Side-chain edits in a nanobody modelled against a Bacillales transcriptional regulator

The starting design is a 118-residue nanobody (VHH) that meets its target through CDR2, CDR3 and nearby framework residues. The target is a predicted transcriptional regulator from Bacillales with HTH and PUA-like domains, and the sequence shown may cover only one domain.

Target: MQNEIFISIKPVYCKKIKERKKLNEFRNYKPKNQIKRFWIYESSPTSALKYIADVSLPIEYPNKVEELADGDDRFNNGENGKYAFYIERLFQLEIPIELKELKSDFSFTPPQGFAYTSTYPNLVDFVENKIRLNRVF

Starting design: QVQLVESGGGLVQPGGSLRLSCAASGFTFSIAVMNWYRQVPGQGLEWVTSIFSDGSTYYADSVKGRFTVSRDNPKSTVSLQMNSLKPEDTGVYYCMAVEQKNGARFHWGQGTQVTVSS

This is the structural model for those sequences.
């Protein structure tokens, strides 16, 4: 349970992830537990829980990533986070859950860093049992 | 020891077709995610398509409906059928394999040139 986290990503970067123009998610920290999945809240103006991504073990700077896509070169220069999480697979919620429902039905607050999925067990249960996931890649 | 060798590139008029092939060796092909990328003049590398080990396929929006990726695991080959080619498809096409054990490992071919010009 503590190997999956909610994170917030801006719409422009979510679009790049979907288009494989961004292959890694970069963070200045890593959670203490090994993380296998990101639950992605797409921030304003979309303001919705929209994706779930399977991710690799992070590469920690000064170890380098392959320079293929957005942010990779800056990471290798020490200019774009300390940890790079390669996005192995991306699923899109068939019905995104908008922020007003996230707040009213699940007491969800978009994370400024991250939150373990165990913080919101009713939201996780709802998505896993009621929302169809469409595989983007 | 890993090798990816692309072939089938060439010059074609707009609206034409080409079929690219990628021969792979030196890794466990059947569990790898196989990809095509292209280097378009004046731009960085652009993802074109992926075919996963389970046979599922995914395409960039710019090529959906025109390009078809396939794989032949016994022959360790990946193919890209490119139909209705446009000048913006011009570029060097690279085969790329992702091994998903112990983190991501990337293997690249040397590329094959595709030129779409009247």

Numbering is sequential along each chain rather than by an antibody scheme. All structures are computed, and every binding outcome is a prediction from a modelled interface, not a measurement.

In CDR2, binder Phe52 and Tyr58 lie against the target's C-terminal strand, Arg135 to Phe137, and binder Asp54 forms a salt bridge with target Arg135. Binder Trp47 and Ser50 meet target Arg20. Binder Ala104, Phe106 and Trp108 cover a second patch, formed by target Glu66, Leu68 and Tyr86. Each mutant is made from and compared with the reference, the best design so far.

1. The prediction for A104D is that binding deteriorates sharply. Binder Ala104 rests against target Tyr86, whereas the mutant cannot be placed reliably on the target. A carboxylate may be costly to bury beside an aromatic ring, but there are no dependable contacts to confirm this. The edit is dropped.

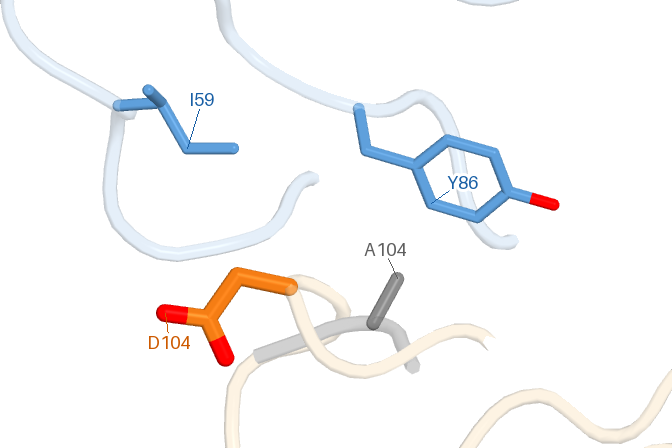
A104D beside target Ile59 and Tyr86, with the old side chain gray, the new one orange and target residues blue. Each close-up shows one of several predicted models, with close polar atoms joined by dashes; a bond that most other predictions lack is treated as absent in the text.

2. Y58E is predicted to weaken binding greatly. Binder Tyr58 hydrogen-bonds to target Arg135 and lies across Arg135, Val136 and Phe137. With glutamate, no trustworthy binding arrangement emerges, suggesting that a charge complementary to arginine cannot replace the ring's broad surface. Tyrosine stays.

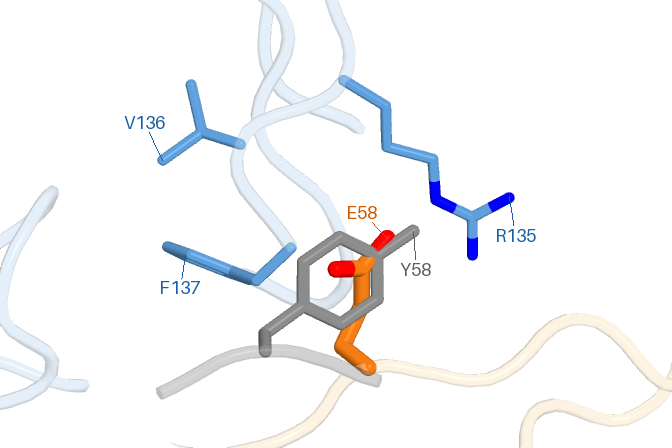
Y58E beside target Arg135, Val136 and Phe137.

3. There is reason to expect that G103A makes binding stronger. Binder Gly103 has no persistent contact, and alanine only grazes target Ser56, Leu57 and Ile59. However, neighbouring binder Asn102 now settles against target Leu57, and their backbones form a hydrogen bond. Alanine is less flexible than glycine and may steady the loop in this shape. This mutant becomes the reference.

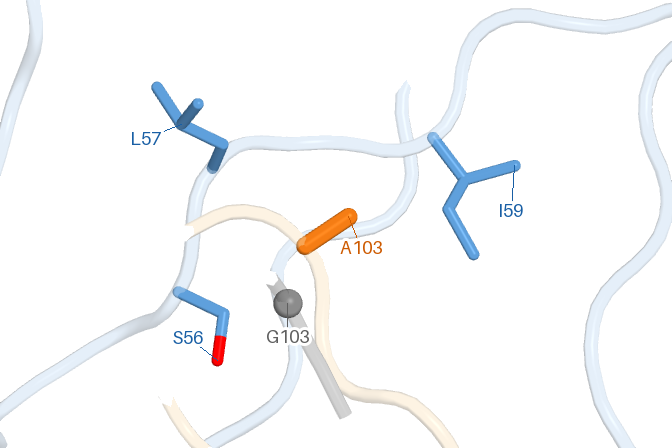
G103A beside target Ser56, Leu57 and Ile59.

4. With S53T and Y58F, the binder is predicted to grip the target better. Binder position 53 makes no lasting contact before or after. Binder Phe58 gives up the hydrogen bond to target Arg135 but still covers Arg135, Val136 and Phe137, so that bond appears dispensable. The contacts do not explain the gain or assign it to either edit. Both are carried forward.

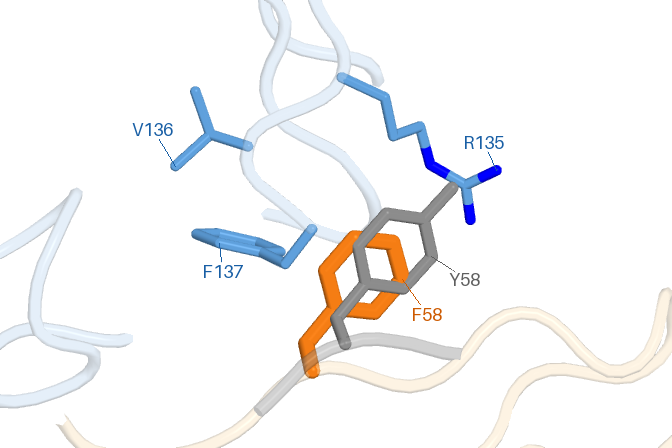
Y58F beside target Arg135, Val136 and Phe137.

5. For V98F, the takeaway is that modelled binding deteriorates markedly. In the reference, binder Val98 in CDR3 touches target Tyr86. Phenylalanine also reaches target Glu88, but binder Ala104 leaves Tyr86 and binder Asn102 loses its backbone bond to target Leu57. In this loop, the ring seems to gain contact at its neighbours' expense. Valine is retained.

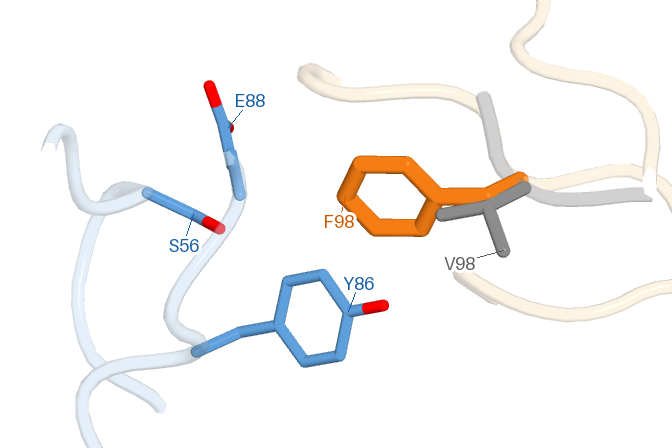
V98F beside target Ser56, Tyr86 and Glu88.

6. F106H greatly weakens predicted binding. Binder Phe106 in CDR3 spans target Glu66, Leu68 and Tyr86, and histidine keeps all but Leu68. Its smaller, more polar ring is probably a poorer partner for that hydrophobic side chain. The reference is unchanged.

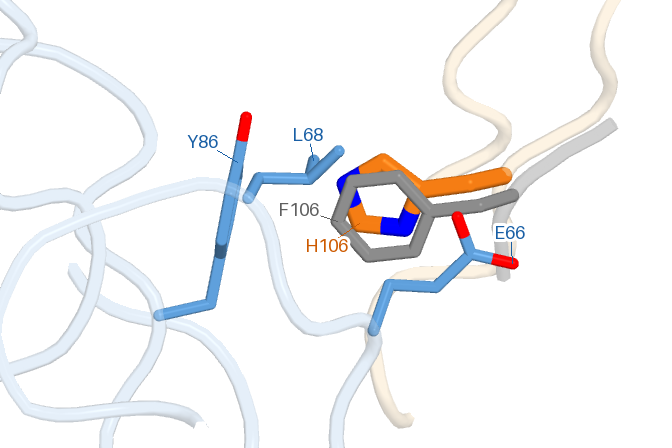
F106H beside target Glu66, Leu68 and Tyr86.

7. A104K can be expected to make binding weaker. Lysine preserves alanine's contact with target Tyr86, reaches target Ser56 and forms a salt bridge with target Glu88. Meanwhile, binder Gln100 loses its contact with Glu88, and the backbone bond between binder Asn102 and target Leu57 disappears. The new charge pair apparently does not repay the disturbance caused by a longer side chain. Alanine stays.

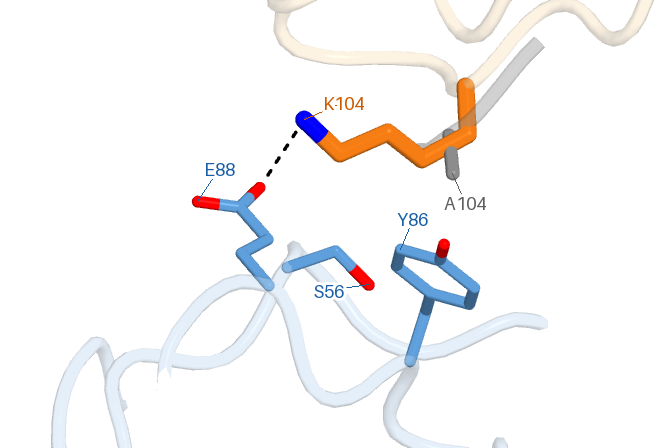
A104K beside target Ser56, Tyr86 and Glu88.

8. With S50D and A104L, the modelled grip is far worse. Binder Ser50 has no stable contact in the current reference, and aspartate adds a salt bridge to target Arg20. Binder Leu104 still meets target Tyr86, but binder Val98 loses that ring and binder Asn102 separates from target Leu57. Crowding by leucine is plausible, although the edits' effects cannot be separated. Neither is kept.

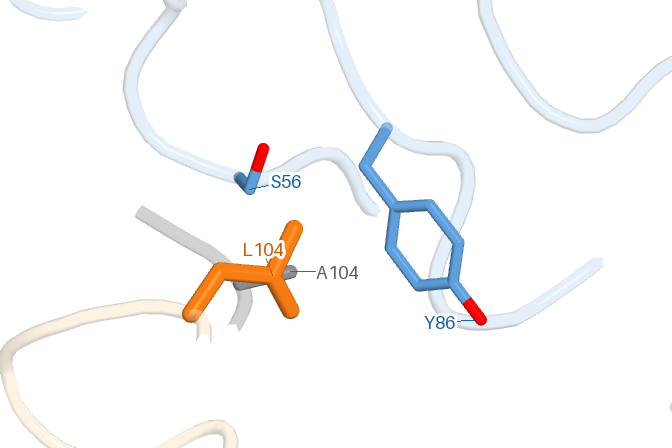
A104L beside target Ser56 and Tyr86.

9. The prediction for N102R is that binding holds about steady. Like asparagine, binder Arg102 rests against target Leu57 and makes the backbone hydrogen bond. That bond uses only main-chain atoms, which may explain why such a different side chain is tolerated. The reference keeps asparagine.

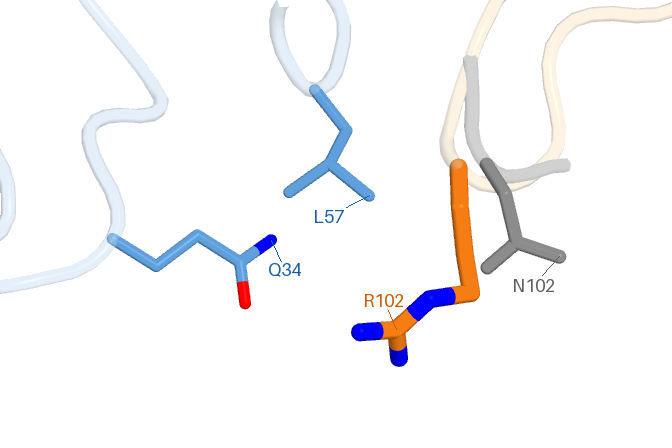
N102R beside target Gln34 and Leu57.

10. A104D and F106L together are predicted to weaken binding severely. Binder Ala104 and Phe106 both lean on target Tyr86, with Phe106 also covering target Glu66 and Leu68. The mutant's placement is too uncertain to yield contacts. A104D alone had this effect on the starting design, so little can be inferred about F106L. Both are discarded.

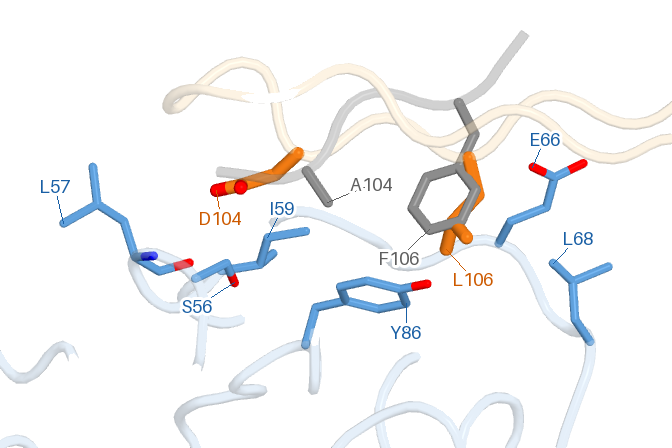
A104D and F106L beside target Ser56, Leu57, Ile59, Glu66, Leu68 and Tyr86.

11. There is reason to expect weaker binding from F58L. Binder Leu58 keeps target Phe137 and reaches target Arg20, but lets go of Arg135 and Val136. Elsewhere, binder Tyr37 gains contact with target Leu68, and binder Ala103 with target Leu57. These gains apparently fail to offset the loss of a flat ring along the strand. The edit is not adopted.

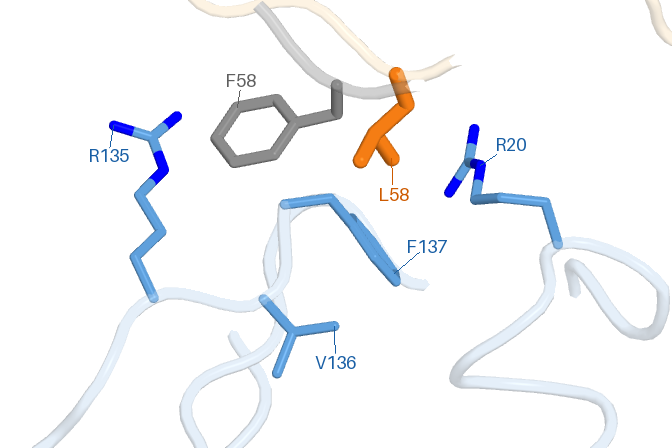
F58L beside target Arg20, Arg135, Val136 and Phe137.

12. With F58S and N102D, the binder is computed to grip far worse. Binder Ser58 hydrogen-bonds to the backbone of target Val136 and touches Phe137, but lacks the ring's wider coverage. Binder Asp102 loses the backbone bond and only brushes target Leu57. Reduced packing at either site may outweigh the polar gains, which include a salt bridge from binder Asp54 to target Arg89. The reference stands.

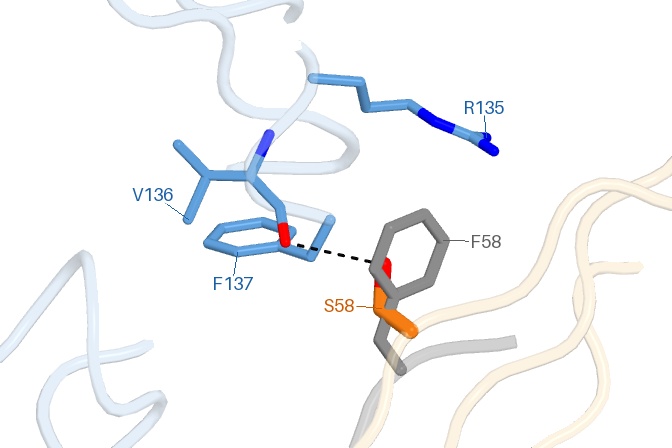
F58S beside target Arg135, Val136 and Phe137.

13. For S56F, F58Y and N102E, the takeaway is that predicted binding improves greatly. Binder Ser56 hydrogen-bonds to target Arg135, whereas Phe56 lies across Arg135, Val136 and Phe137. Binder Tyr58 leaves Arg135, keeps Val136 and Phe137, and extends to target Lys18 and Arg20, hydrogen-bonding to the Lys18 backbone. Binder Glu102 touches target Leu57 without the backbone bond, and binder Tyr37 gains target Leu68. The paired rings plausibly broaden the interface, though no edit is tested alone. All three enter the reference.

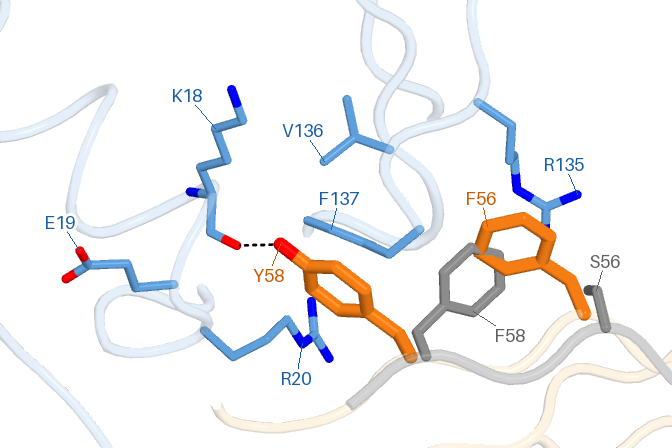
S56F and F58Y beside target Lys18, Glu19, Arg20, Arg135, Val136 and Phe137.

14. Q100R leaves predicted binding essentially unchanged. Binder Gln100 already lies against target Glu88, and arginine adds a salt bridge to it. The cost of stripping water from the charges may cancel their attraction. Glutamine is retained.

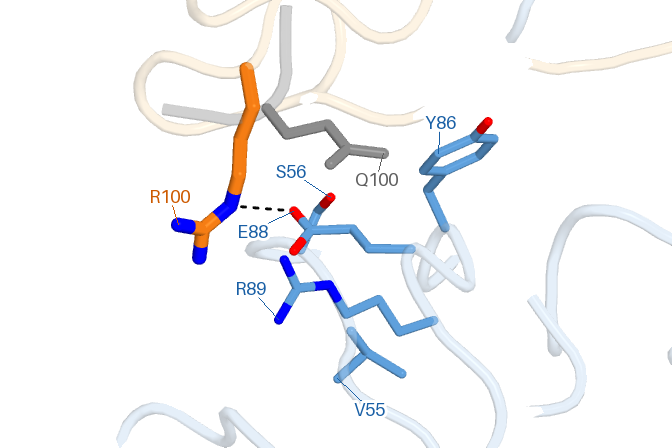
Q100R beside target Val55, Ser56, Tyr86, Glu88 and Arg89.

15. Y58D, Q100R and E102V together can be expected to make binding much weaker. Binder Asp58 loses target Lys18 and Arg20 and scarcely reaches Val136 and Phe137, while binder Val102 only skims target Leu57. Binder Arg100 again pairs with target Glu88, a change that was neutral alone. Removal of the ring is the likeliest cause, given earlier edits at position 58, but E102V may contribute. None is kept.

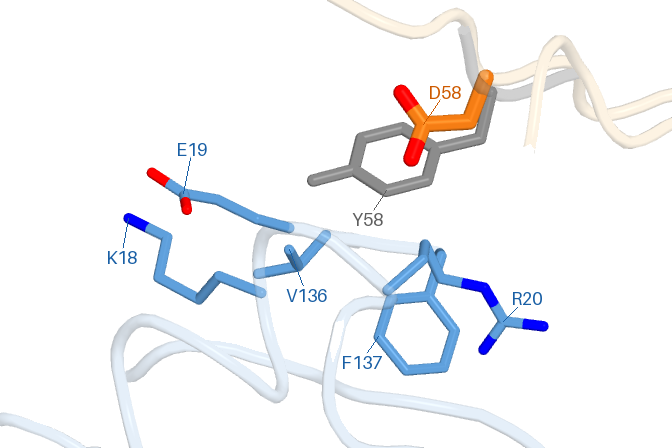
Y58D beside target Lys18, Glu19, Arg20, Val136 and Phe137.

16. With V98Y, Q100R and A103F, the predicted grip is about the same. Binder Tyr98 keeps target Tyr86 and adds packing and a hydrogen bond with target Glu88, which also forms a salt bridge with binder Arg100. Binder Phe103 rests on target Leu57, which alanine only grazed. Position 98 can thus accommodate a ring in some settings, but the contacts do not explain why these additions bring no gain. The reference is unchanged.

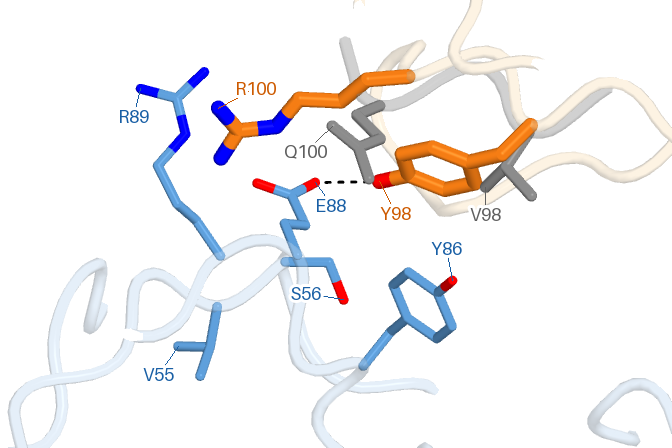
V98Y and Q100R beside target Val55, Ser56, Tyr86, Glu88 and Arg89.

The best design overall is mutant 13, which has a confidently modelled interface and far better predicted binding than the start. It carries S53T, S56F, N102E and G103A, with position 58 restored to tyrosine.

Final design: QVQLVESGGGLVQPGGSLRLSCAASGFTFSIAVMNWYRQVPGQGLEWVTSIFTDGFTYYADSVKGRFTVSRDNPKSTVSLQMNSLKPEDTGVYYCMAVEQKEAARFHWGQGTQVTVSS

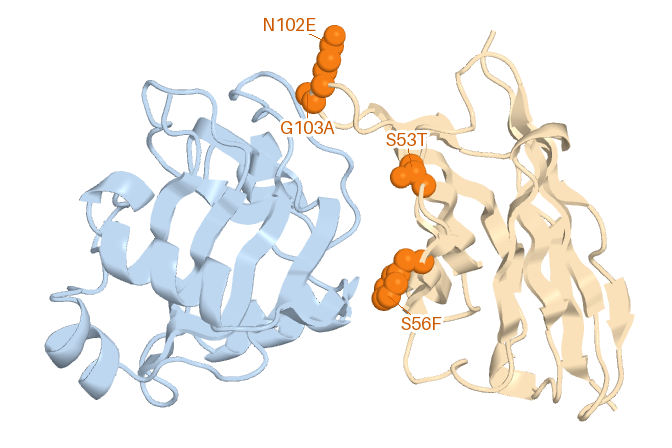
The final complex, with the target pale blue, the binder pale orange and side chains that differ from the start shown as orange spheres.

The predictions favor aromatic coverage of two target patches. At the C-terminal strand, this comes from binder Phe52, Phe56 and Tyr58, supported by Asp54 pairing with target Arg135 and Trp47 resting on target Arg20. Every mutant lacking a ring at binder position 58 fares worse. Around target Glu66, Leu68 and Tyr86, the favored arrangement is a hydrophobic ring at binder position 106, accompanied by Tyr37 and Trp108, with compact Val98 and small, uncharged Ala104. Alanine is preferred to glycine at binder position 103. Binder position 102 accepts varied polar side chains that stay against target Leu57, and its backbone bond is not essential. The predictions argue against bulk or charge at binder position 104, histidine at 106, and trading existing packing for new salt bridges or hydrogen bonds.